Engineer: The target is a reductase C-terminal domain-containing protein from Nocardia, possibly just one domain of it, and the binder is a 92-residue minibinder.

Target sequence: MKRLPTDTGARGEDIRTTEHDGITATWFARDGVIRVVGVRDTDDAETLFDGAPSLGECFDRMPRKLWDRVRFQHRDERVSEGARSPN

Starting design: QSLLEELEEESRKYLKIMKKIIKKIKKILDENGLKDKSKKLEKRGDALIKERGKSNIDYNDLEMILHLARKNLKPPLRAKVRKAYKKVVKSN

Predicted complex (target, then binder):
Amino acid sequence: MKRLPTDTGARGEDIRTTEHDGITATWFARDGVIRVVGVRDTDDAETLFDGAPSLGECFDRMPRKLWDRVRFQHRDERVSEGARSPN
Amino acid sequence: QSLLEELEEESRKYLKIMKKIIKKIKKILDENGLKDKSKKLEKRGDALIKERGKSNIDYNDLEMILHLARKNLKPPLRAKVRKAYKKVVKSN
């Protein structure tokens, strides 16, 4: 195995990562809702969240700046998709 | 820039929804003797609005408010708060 199988809760959605100050959130979006798979500190084991809770439910489970970065990254992706390509 | 205007309009919509959610949840918490939690929730909403302004509120902020409101509540009250939240979201 390349890595231990983990039930992310994702069902075909693209898995995203967002990093701030050495802490990484792994997440996906389903039906307009950000779902968090886990959070990993650079030097620690990954904390996996049971049931892929929404980003809002994770507010007190990750640093505030990381939480905001996940939110902004998703918003930026929505804006870029709506703009299509810059031609 | 219609996409950015759509996101800003969406933010104003979520702001109105968030205020309604906080008002309803605050009433439920007050009715159940949880005035300290009710005040903290209201202050969190006010602080969020001040920090982000009226153009940077989204669905994640609504879910965050719900999460904080339900934290450490006993199951019947947790369900009542979630039901009130969903009713406001569905009607808006």
């Amino acid at each position: 195995m390349k890595r231990l199988p983990t039930d992310t809760g994702a069902r075909g959605e693209d898995i995203r990562t967002t990093e701030h100050d050495g802490i990484t959130a792994t997440w996906f979006a389903r039906d307009g809702v950000i779902r968090v798979v886990g959070v990993r500190d650079t030097d620690d084991a990954e904390t996996l969240f049971d049931g892929a809770p929404s980003l809002g439910e994770c507010f007190d489970r990750m640093p505030r700046k990381l939480w905001d970065r996940v939110r902004f990254q998703h918003r930026d992706e929505r804006v870029s998709e709506g703009a299509r390509s810059p031609n | 820039q219609s996409l950015l205007e759509e996101l800003e309009e969406e933010s104003r919509k979520y702001l109105k929804i968030m205020k309604k959610i906080i008002k309803k949840i605050k009433k439920i918490l007050d009715e159940n003797g949880l005035k300290d939690k009710s005040k903290k929730l209201e202050k969190r909403g006010d602080a969020l609005i001040k920090e982000r302004g009226k153009s940077n509120i989204d669905y994640n902020d609504l879910e965050m408010i719900l999460h904080l409101a339900r934290k450490n509540l006993k199951p019947p009250l947790r369900a009542k708060v979630r039901k009130a939240y969903k009713k406001v979201v569905k009607s808006n």

How does the binder sit?

Analyst: All the structures and outcomes here are model predictions, with nothing measured in an experiment. The binder's third helix lies across the target's Val33, Phe59 and Trp67, while its first helix meets the target's stretch from Arg75 to Ala83. Its second helix and the following loop face a charged surface that includes the target's Arg64, Asp68 and Arg71.

Engineer: The first design is L3N/L7M/D58Q/M64F. Binder Leu3 rests on target Gly82 and Ala83, Leu7 on Arg75 and Val79, and Met64 on Gly56, Phe59 and Trp67, while Asp58 pairs with Arg71. What happens to complex formation?

Analyst: It is predicted to be strongly disfavoured. No reliable pose emerges, and the four mutations cannot be judged separately.

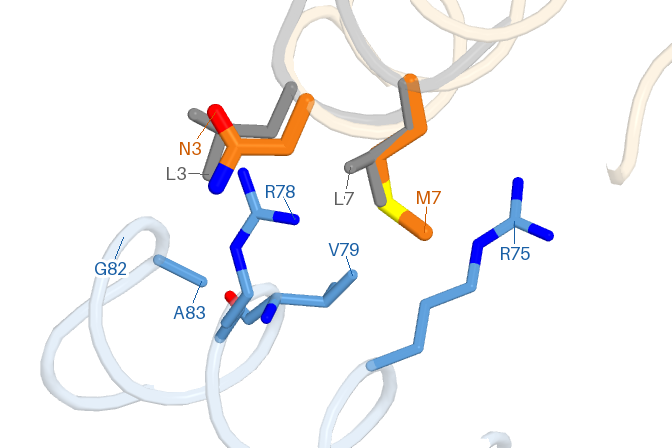
L7M and L3N, laid onto the starting pose near target Arg75, Val79 and Gly82, with old side chains gray, new ones orange and target residues blue. Throughout, dashed lines are the polar contacts of just the one model drawn; the text counts only contacts that most of the models share.

Engineer: Does L3A alone, shortening that leucine against target Gly82 and Ala83, strengthen, weaken or preserve binding?

Analyst: Strengthens it, by this estimate. Binder Ala3 contacts target Val79 and Gly82, Leu7 now reaches Arg78, and the binder's loop gains backbone hydrogen bonds to Arg71 and Arg75. The smaller side chain may let the helix settle more snugly. This becomes the parent sequence.

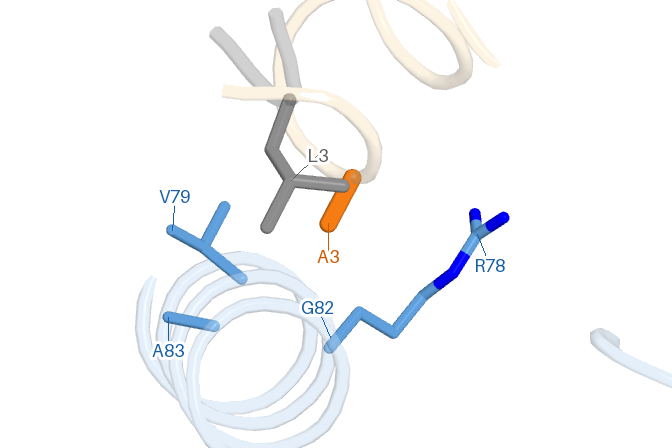
L3A beside target Val79, Gly82 and Ala83.

Engineer: Is D46N/E51K/M64L/R70M an improvement? Binder Glu51 forms a salt bridge with target Arg64, Met64 touches Gly56 and Phe59, and the other two make no lasting contact.

Analyst: No, a predicted regression. Binder Leu64 lies against target Phe59 and Trp67, but Lys51 only grazes Asp68. The lost salt bridge is a plausible cause, though it is not isolated.

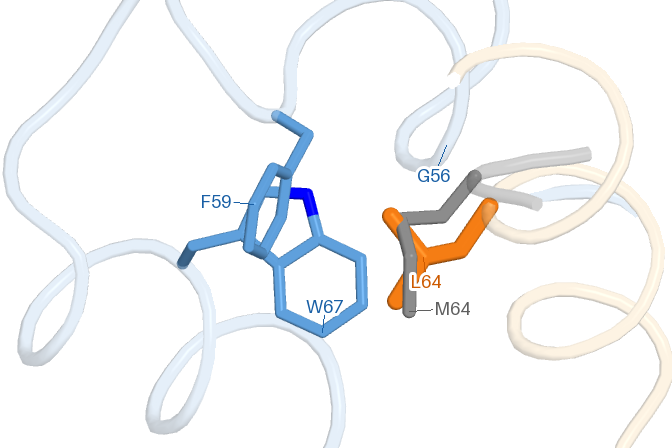
M64L with target Gly56, Phe59 and Trp67.

Engineer: What is the forecast for M64T, replacing the methionine on target Gly56 and Phe59?

Analyst: Complex formation is predicted to be heavily disfavoured, with no dependable pose. Threonine is probably too short and polar to cover this aromatic patch.

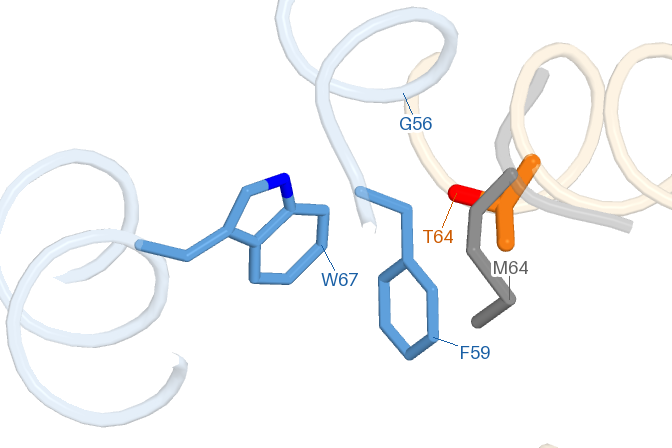
M64T with target Gly56, Phe59 and Trp67.

Engineer: Your estimate for D58K/E63S/M64L/K71H? Binder Asp58 pairs with target Arg71, and Lys71 with Asp60. Binder Glu63 touches target Gly56 near Glu57, and Met64 sits as before.

Analyst: Binding weakens sharply, by this estimate, and the placement becomes uncertain. Disturbing both salt bridges could contribute, especially since one swap puts a lysine where it would face arginine.

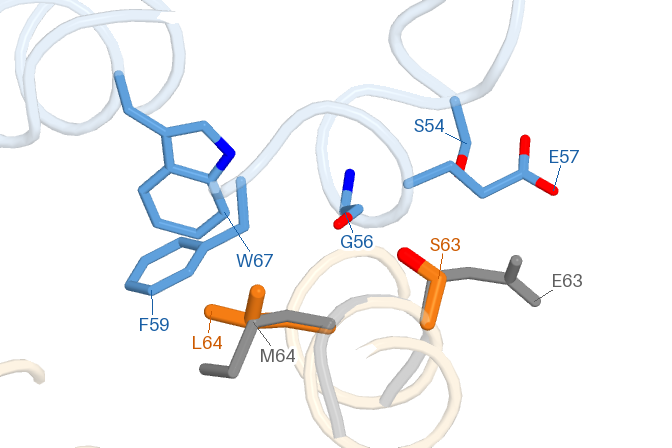
E63S and M64L, laid onto the parent's pose near target Ser54, Glu57, Phe59 and Trp67.

Engineer: Does L7M/Y59W/D61N/K71E improve binding? Binder Leu7 contacts target Arg75, Arg78 and Val79, Tyr59 covers Val33, Asp61 brushes Trp67 and Arg71, and Lys71 pairs with Asp60.

Analyst: No, a large predicted regression, without a trustworthy pose. Binder Glu71 might repel target Asp60, but any of the four could be responsible.

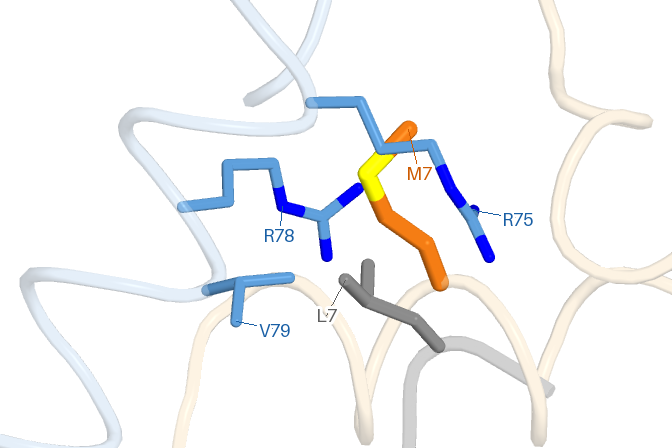
L7M, laid onto the parent's pose near target Arg75, Arg78 and Val79.

Engineer: Predict the outcome of Y59K/D61L/M64L/K90A. Binder Tyr59 is on target Val33, Asp61 hardly reaches Trp67 and Arg71, Met64 is on Gly56 and Phe59, and Lys90 has no steady partner.

Analyst: Complex formation is predicted to be favoured. Binder Lys59 lies along target Gly32 and Val33 and hydrogen-bonds to the Asp31 backbone, while Asn60 gains a bond to the Ile34 backbone. Binder Leu61 nestles against target Trp67 and Arg71, and Leu64 against Phe59 and Trp67. Better nonpolar coverage of the tryptophan may explain the gain, though the credit belongs to the set. All four carry forward into the parent sequence.

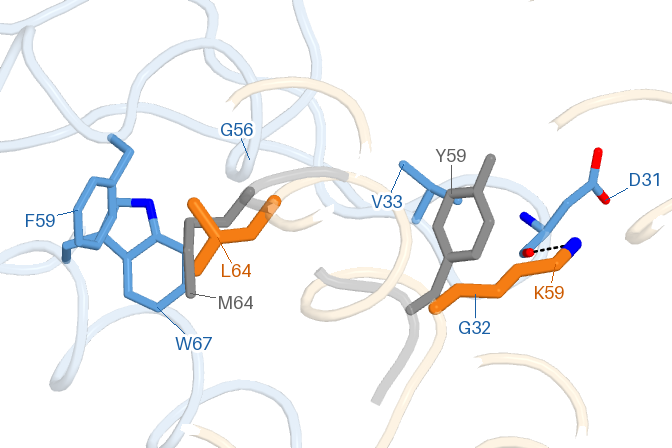
M64L and Y59K with target Asp31, Gly32, Val33, Phe59 and Trp67.

Engineer: Would L7F/D58L/L61Y/K71R strengthen, weaken or preserve binding? Binder Leu7 touches target Arg75, Arg78 and Val79, and Leu61 touches Trp67 and Arg71. Binder Asp58 and Lys71 keep their salt bridges to target Arg71 and Asp60.

Analyst: It weakens greatly, by this estimate, leaving no convincing pose. Crowding by the new rings and the missing aspartate are both possible causes.

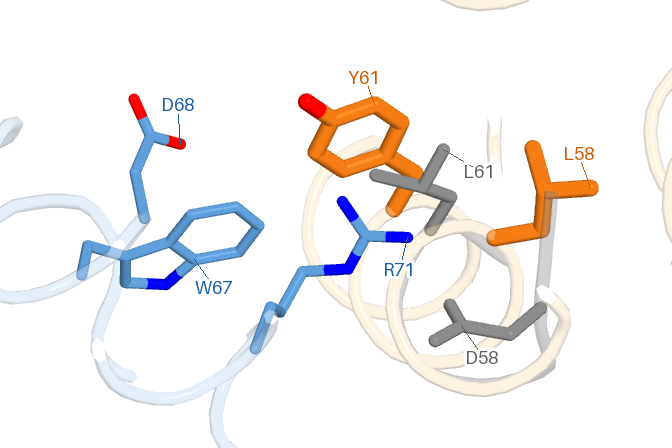
L61Y and D58L, laid onto the parent's pose near target Trp67, Asp68 and Arg71.

Engineer: Binder Glu10 forms a salt bridge with target Arg78. Is E10R an improvement?

Analyst: No, predicted binding is worse. Binder Arg10 stays near target Arg78, so an attraction presumably becomes a repulsion.

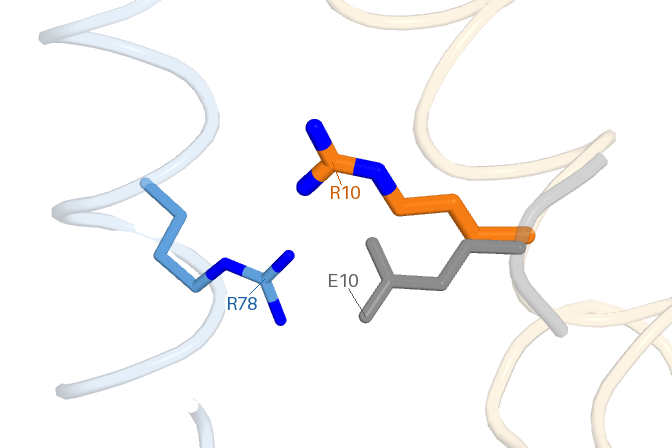
E10R beside target Arg78.

Engineer: Binder Glu63 touches and hydrogen-bonds to target Ser54, close to the like charge of Glu57. How does E63Y affect complex formation?

Analyst: It is predicted to be strongly disfavoured, and no pose is credible. The ring may be unable to reproduce glutamate's fit against the serine.

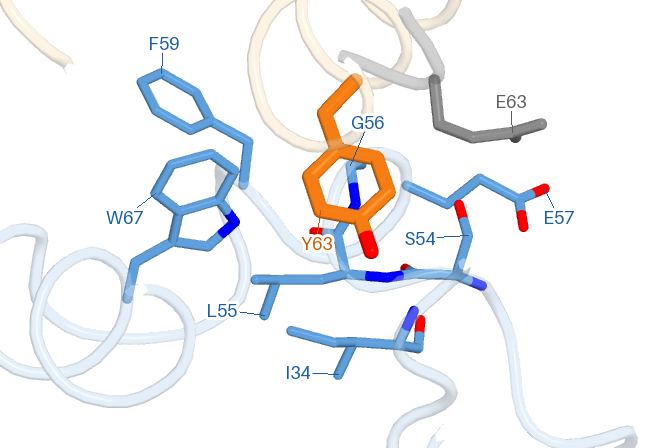
E63Y, laid onto the parent's pose near target Ile34, Ser54, Glu57 and Trp67.

Engineer: And your estimate for E63N, a smaller, neutral replacement for that glutamate on target Ser54?

Analyst: Binding weakens severely in this estimate too, again without a settled pose. With tyrosine and asparagine both faring badly, glutamate's reach and charged hydrogen-bond acceptor seem to outweigh any repulsion from target Glu57.

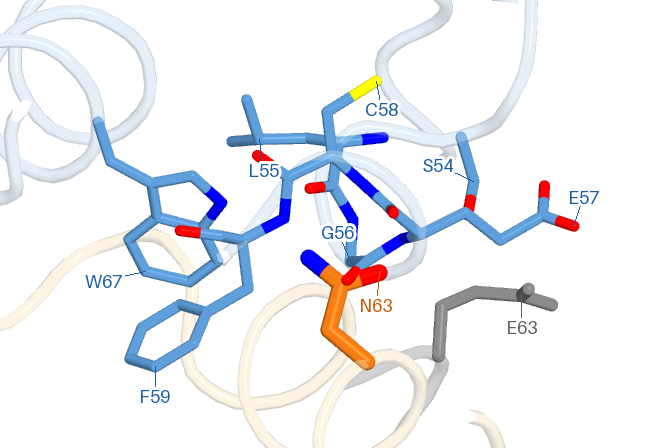
E63N, laid onto the parent's pose near target Ser54, Gly56 and Glu57.

Engineer: Binder Arg52 pairs with target Asp68 but also sits near Arg71. Does R52Y improve binding?

Analyst: Yes, a predicted improvement. Binder Tyr52 hydrogen-bonds to target Arg64 and Asp68 and rests against Asp68 and Phe72. It probably helps by keeping polar contacts and adding ring packing while removing a positive charge from among arginines. It joins the parent sequence.

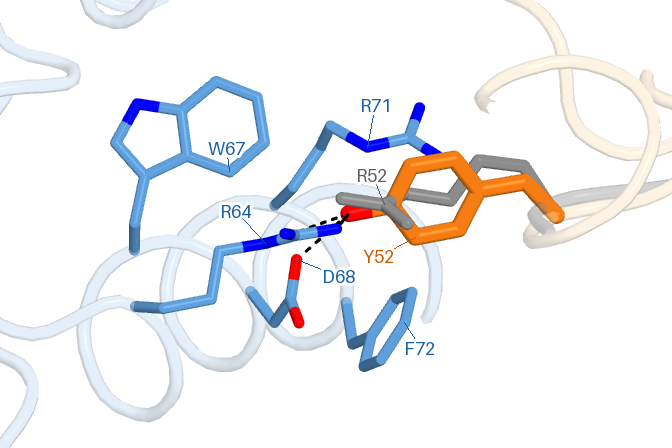
R52Y with target Arg64, Asp68, Arg71 and Phe72.

Engineer: What do you predict for L7N/E51R/Y52N/R70T? Binder Leu7 touches target Arg78 and Val79, Glu51 pairs with Arg64 near Asp68, Tyr52 sits as you describe, and Arg70 skims Glu57.

Analyst: Complex formation is predicted to be much less favourable. Binder Asn7 hydrogen-bonds to target Arg78, Asn52 bonds to Arg71, and Arg51 pairs with Asp68 but lies near Arg64. These new polar contacts apparently cannot offset the losses, which include the tyrosine's packing and binder Glu63's bond to target Ser54.

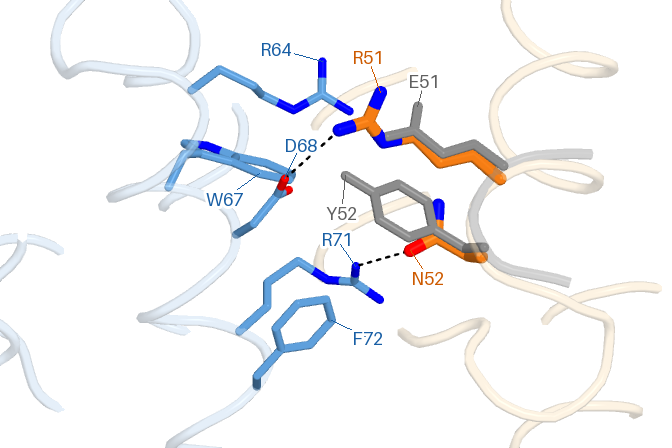
Y52N and E51R with target Arg64, Asp68, Arg71 and Phe72.

Engineer: Binder Ile65 has no persistent target contact. Does I65V strengthen, weaken or preserve binding?

Analyst: Roughly preserves it, by this estimate. Valine also stays off the target, which likely explains the indifference. The parent sequence keeps isoleucine.

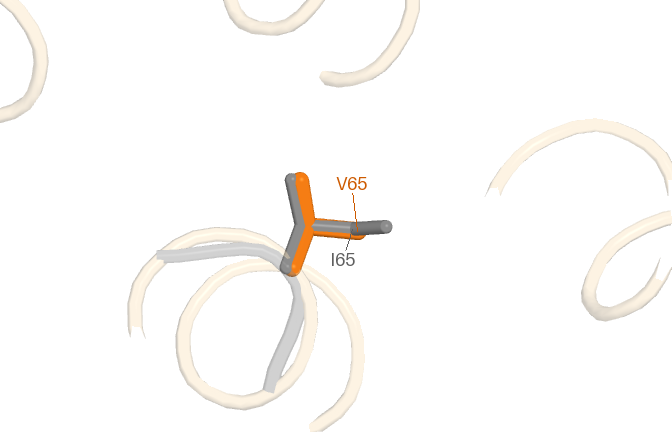
I65V, with no target residue close enough to be drawn.

Engineer: Is A3I/E51W/D58E/H67Q an improvement? Binder Ala3 touches target Gly82, Glu51 pairs with Arg64, and Asp58 with Arg71. Binder His67 lies on target Gly56 and Glu57 and hydrogen-bonds to Asp60.

Analyst: No, a major predicted regression. Binder Ile3 contacts target Val79 and Gly82, and Glu58 keeps the salt bridge. However, binder Trp51 loses target Arg64, Gln67 loses the bond to Asp60, and Glu63 loses its bond to Ser54. Those losses may add up, but their shares are unknown.

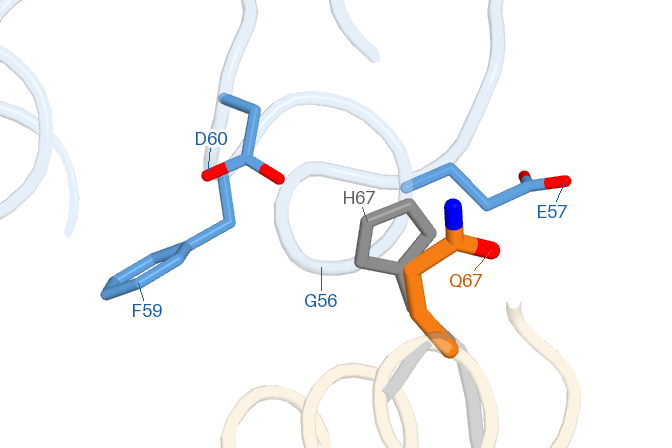
H67Q with target Gly56, Glu57, Phe59 and Asp60.

Engineer: Binder Lys59 runs along target Gly32 and Val33 and bonds to the Asp31 backbone. Predict the outcome of K59I.

Analyst: It is predicted to leave complex formation about the same. Binder Ile59 keeps the packing without the hydrogen bond, and Asn60 gains a bond to the target's Gly32 backbone. The lysine's charge therefore seems dispensable, though it stays in the parent sequence.

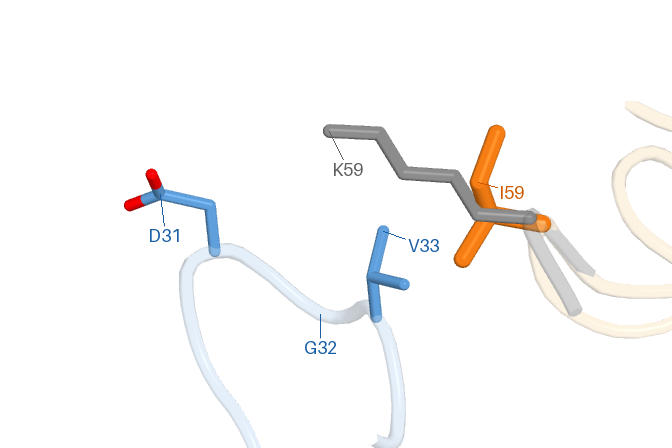
K59I beside target Asp31, Gly32 and Val33.

Engineer: Your estimate for L61N, where the leucine sits against target Trp67 and Arg71?

Analyst: Binding weakens markedly, by this estimate. Binder Asn61 hydrogen-bonds to target Arg71 but gives up the packing. That suggests nonpolar contact with the tryptophan and the arginine's stem is worth more here than one hydrogen bond.

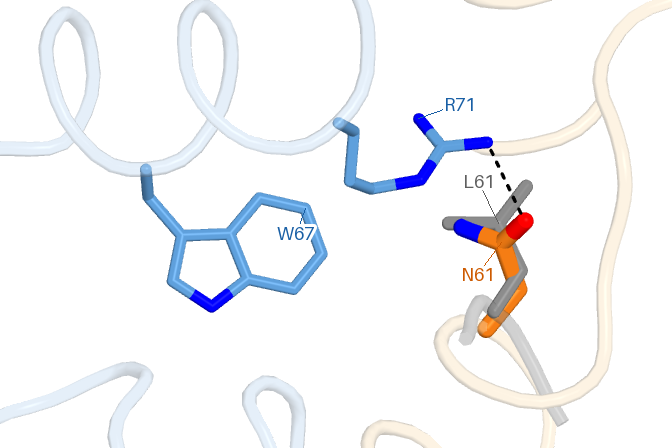
L61N beside target Trp67 and Arg71.

Engineer: Does L7D/R44L/N56Y/L61S improve binding? Binder Leu7 is on target Arg78 and Val79, Arg44 just reaches Phe59, and Leu61 is on Trp67 and Arg71. Binder Asn56 hydrogen-bonds to target Arg75 and, through the backbone, to Arg71.

Analyst: No, a steep predicted regression. Binder Asp7 pairs with target Arg78 but leaves Val79, Leu44 has no steady contact, and Tyr56 trades the Arg75 bond for packing on Phe72 and Arg75. Binder Ser61 bonds to target Arg71 without packing, as asparagine does, so it may account for part of the drop.

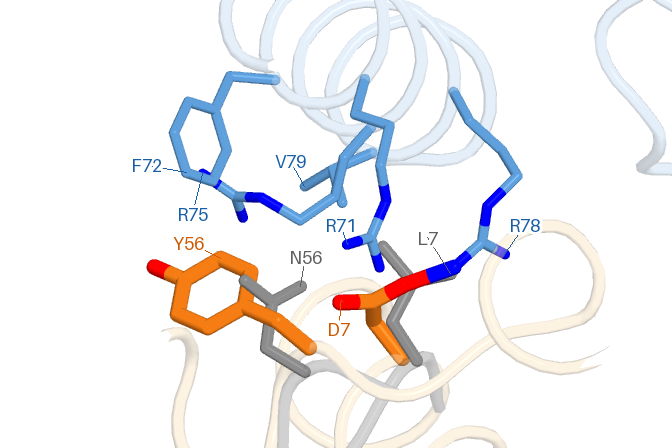
N56Y and L7D with target Arg71, Phe72, Arg75, Arg78 and Val79.

Engineer: What is the outlook for L7F/E10D/E51D/N56D? Binder Leu7 and Asn56 make those same contacts, while Glu10 pairs with target Arg78 and Glu51 with Arg64.

Analyst: Complex formation is predicted to be disfavoured. Binder Phe7 keeps the packing, Asp51 keeps its salt bridge, and Asp56 pairs with target Arg71 and Arg75. Binder Asp10 loses target Arg78, perhaps because it is too short, but the contacts do not fully explain the result.

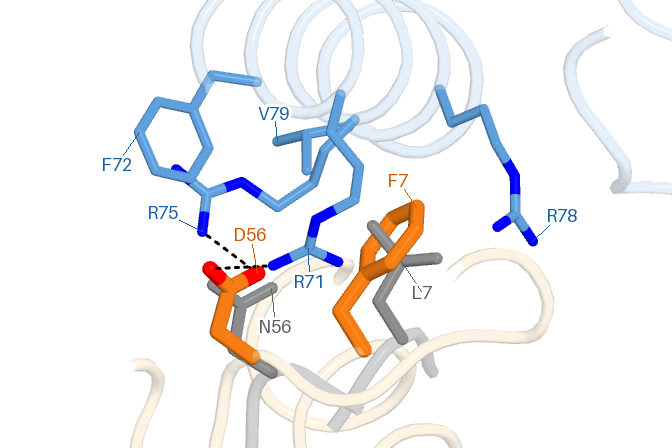
N56D and L7F with target Arg71, Arg75, Arg78 and Val79.

Engineer: Which design is best overall?

Analyst: The one carrying L3A/R52Y/Y59K/D61L/M64L/K90A. It is predicted to bind far better than the start, with a confidently modelled interface.

Final design: QSALEELEEESRKYLKIMKKIIKKIKKILDENGLKDKSKKLEKRGDALIKEYGKSNIDKNLLELILHLARKNLKPPLRAKVRKAYKKVVASN

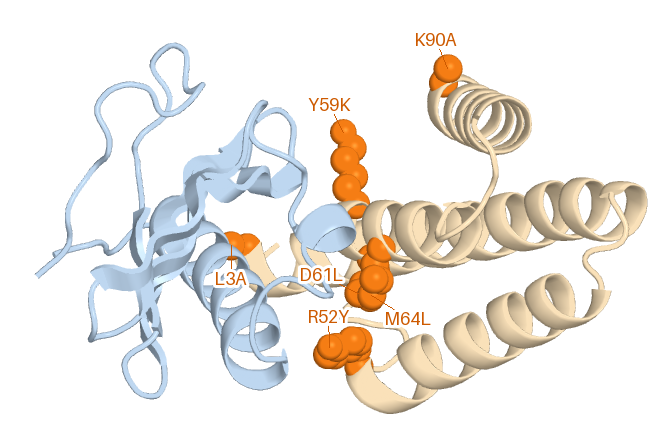
The final complex, with the target pale blue, the binder pale orange and the side chains that differ from the start as orange spheres.

Engineer: What does this target want from a binder?

Analyst: The predictions favour nonpolar cover for target Phe59, Trp67 and the stem of Arg71, supplied by leucines at binder positions 61 and 64. They also favour glutamate at binder position 63 for target Ser54, tyrosine at 52 for Arg64, Asp68 and Phe72, a small alanine at 3 against Gly82, and glutamate at 10 opposite Arg78. Binder position 59 accepts lysine or isoleucine, and 65 accepts isoleucine or valine.

The best design also retains binder Leu7 on target Val79, Glu51 and Asp58 facing arginines, Asn56 bonded to Arg75, and His67 and Lys71 at Asp60. The case for these is weaker, since they change only alongside other mutations.

The predictions argue against short, neutral polar side chains at binder positions 61 and 64, replacing Glu63, and putting a positive charge opposite target Arg78.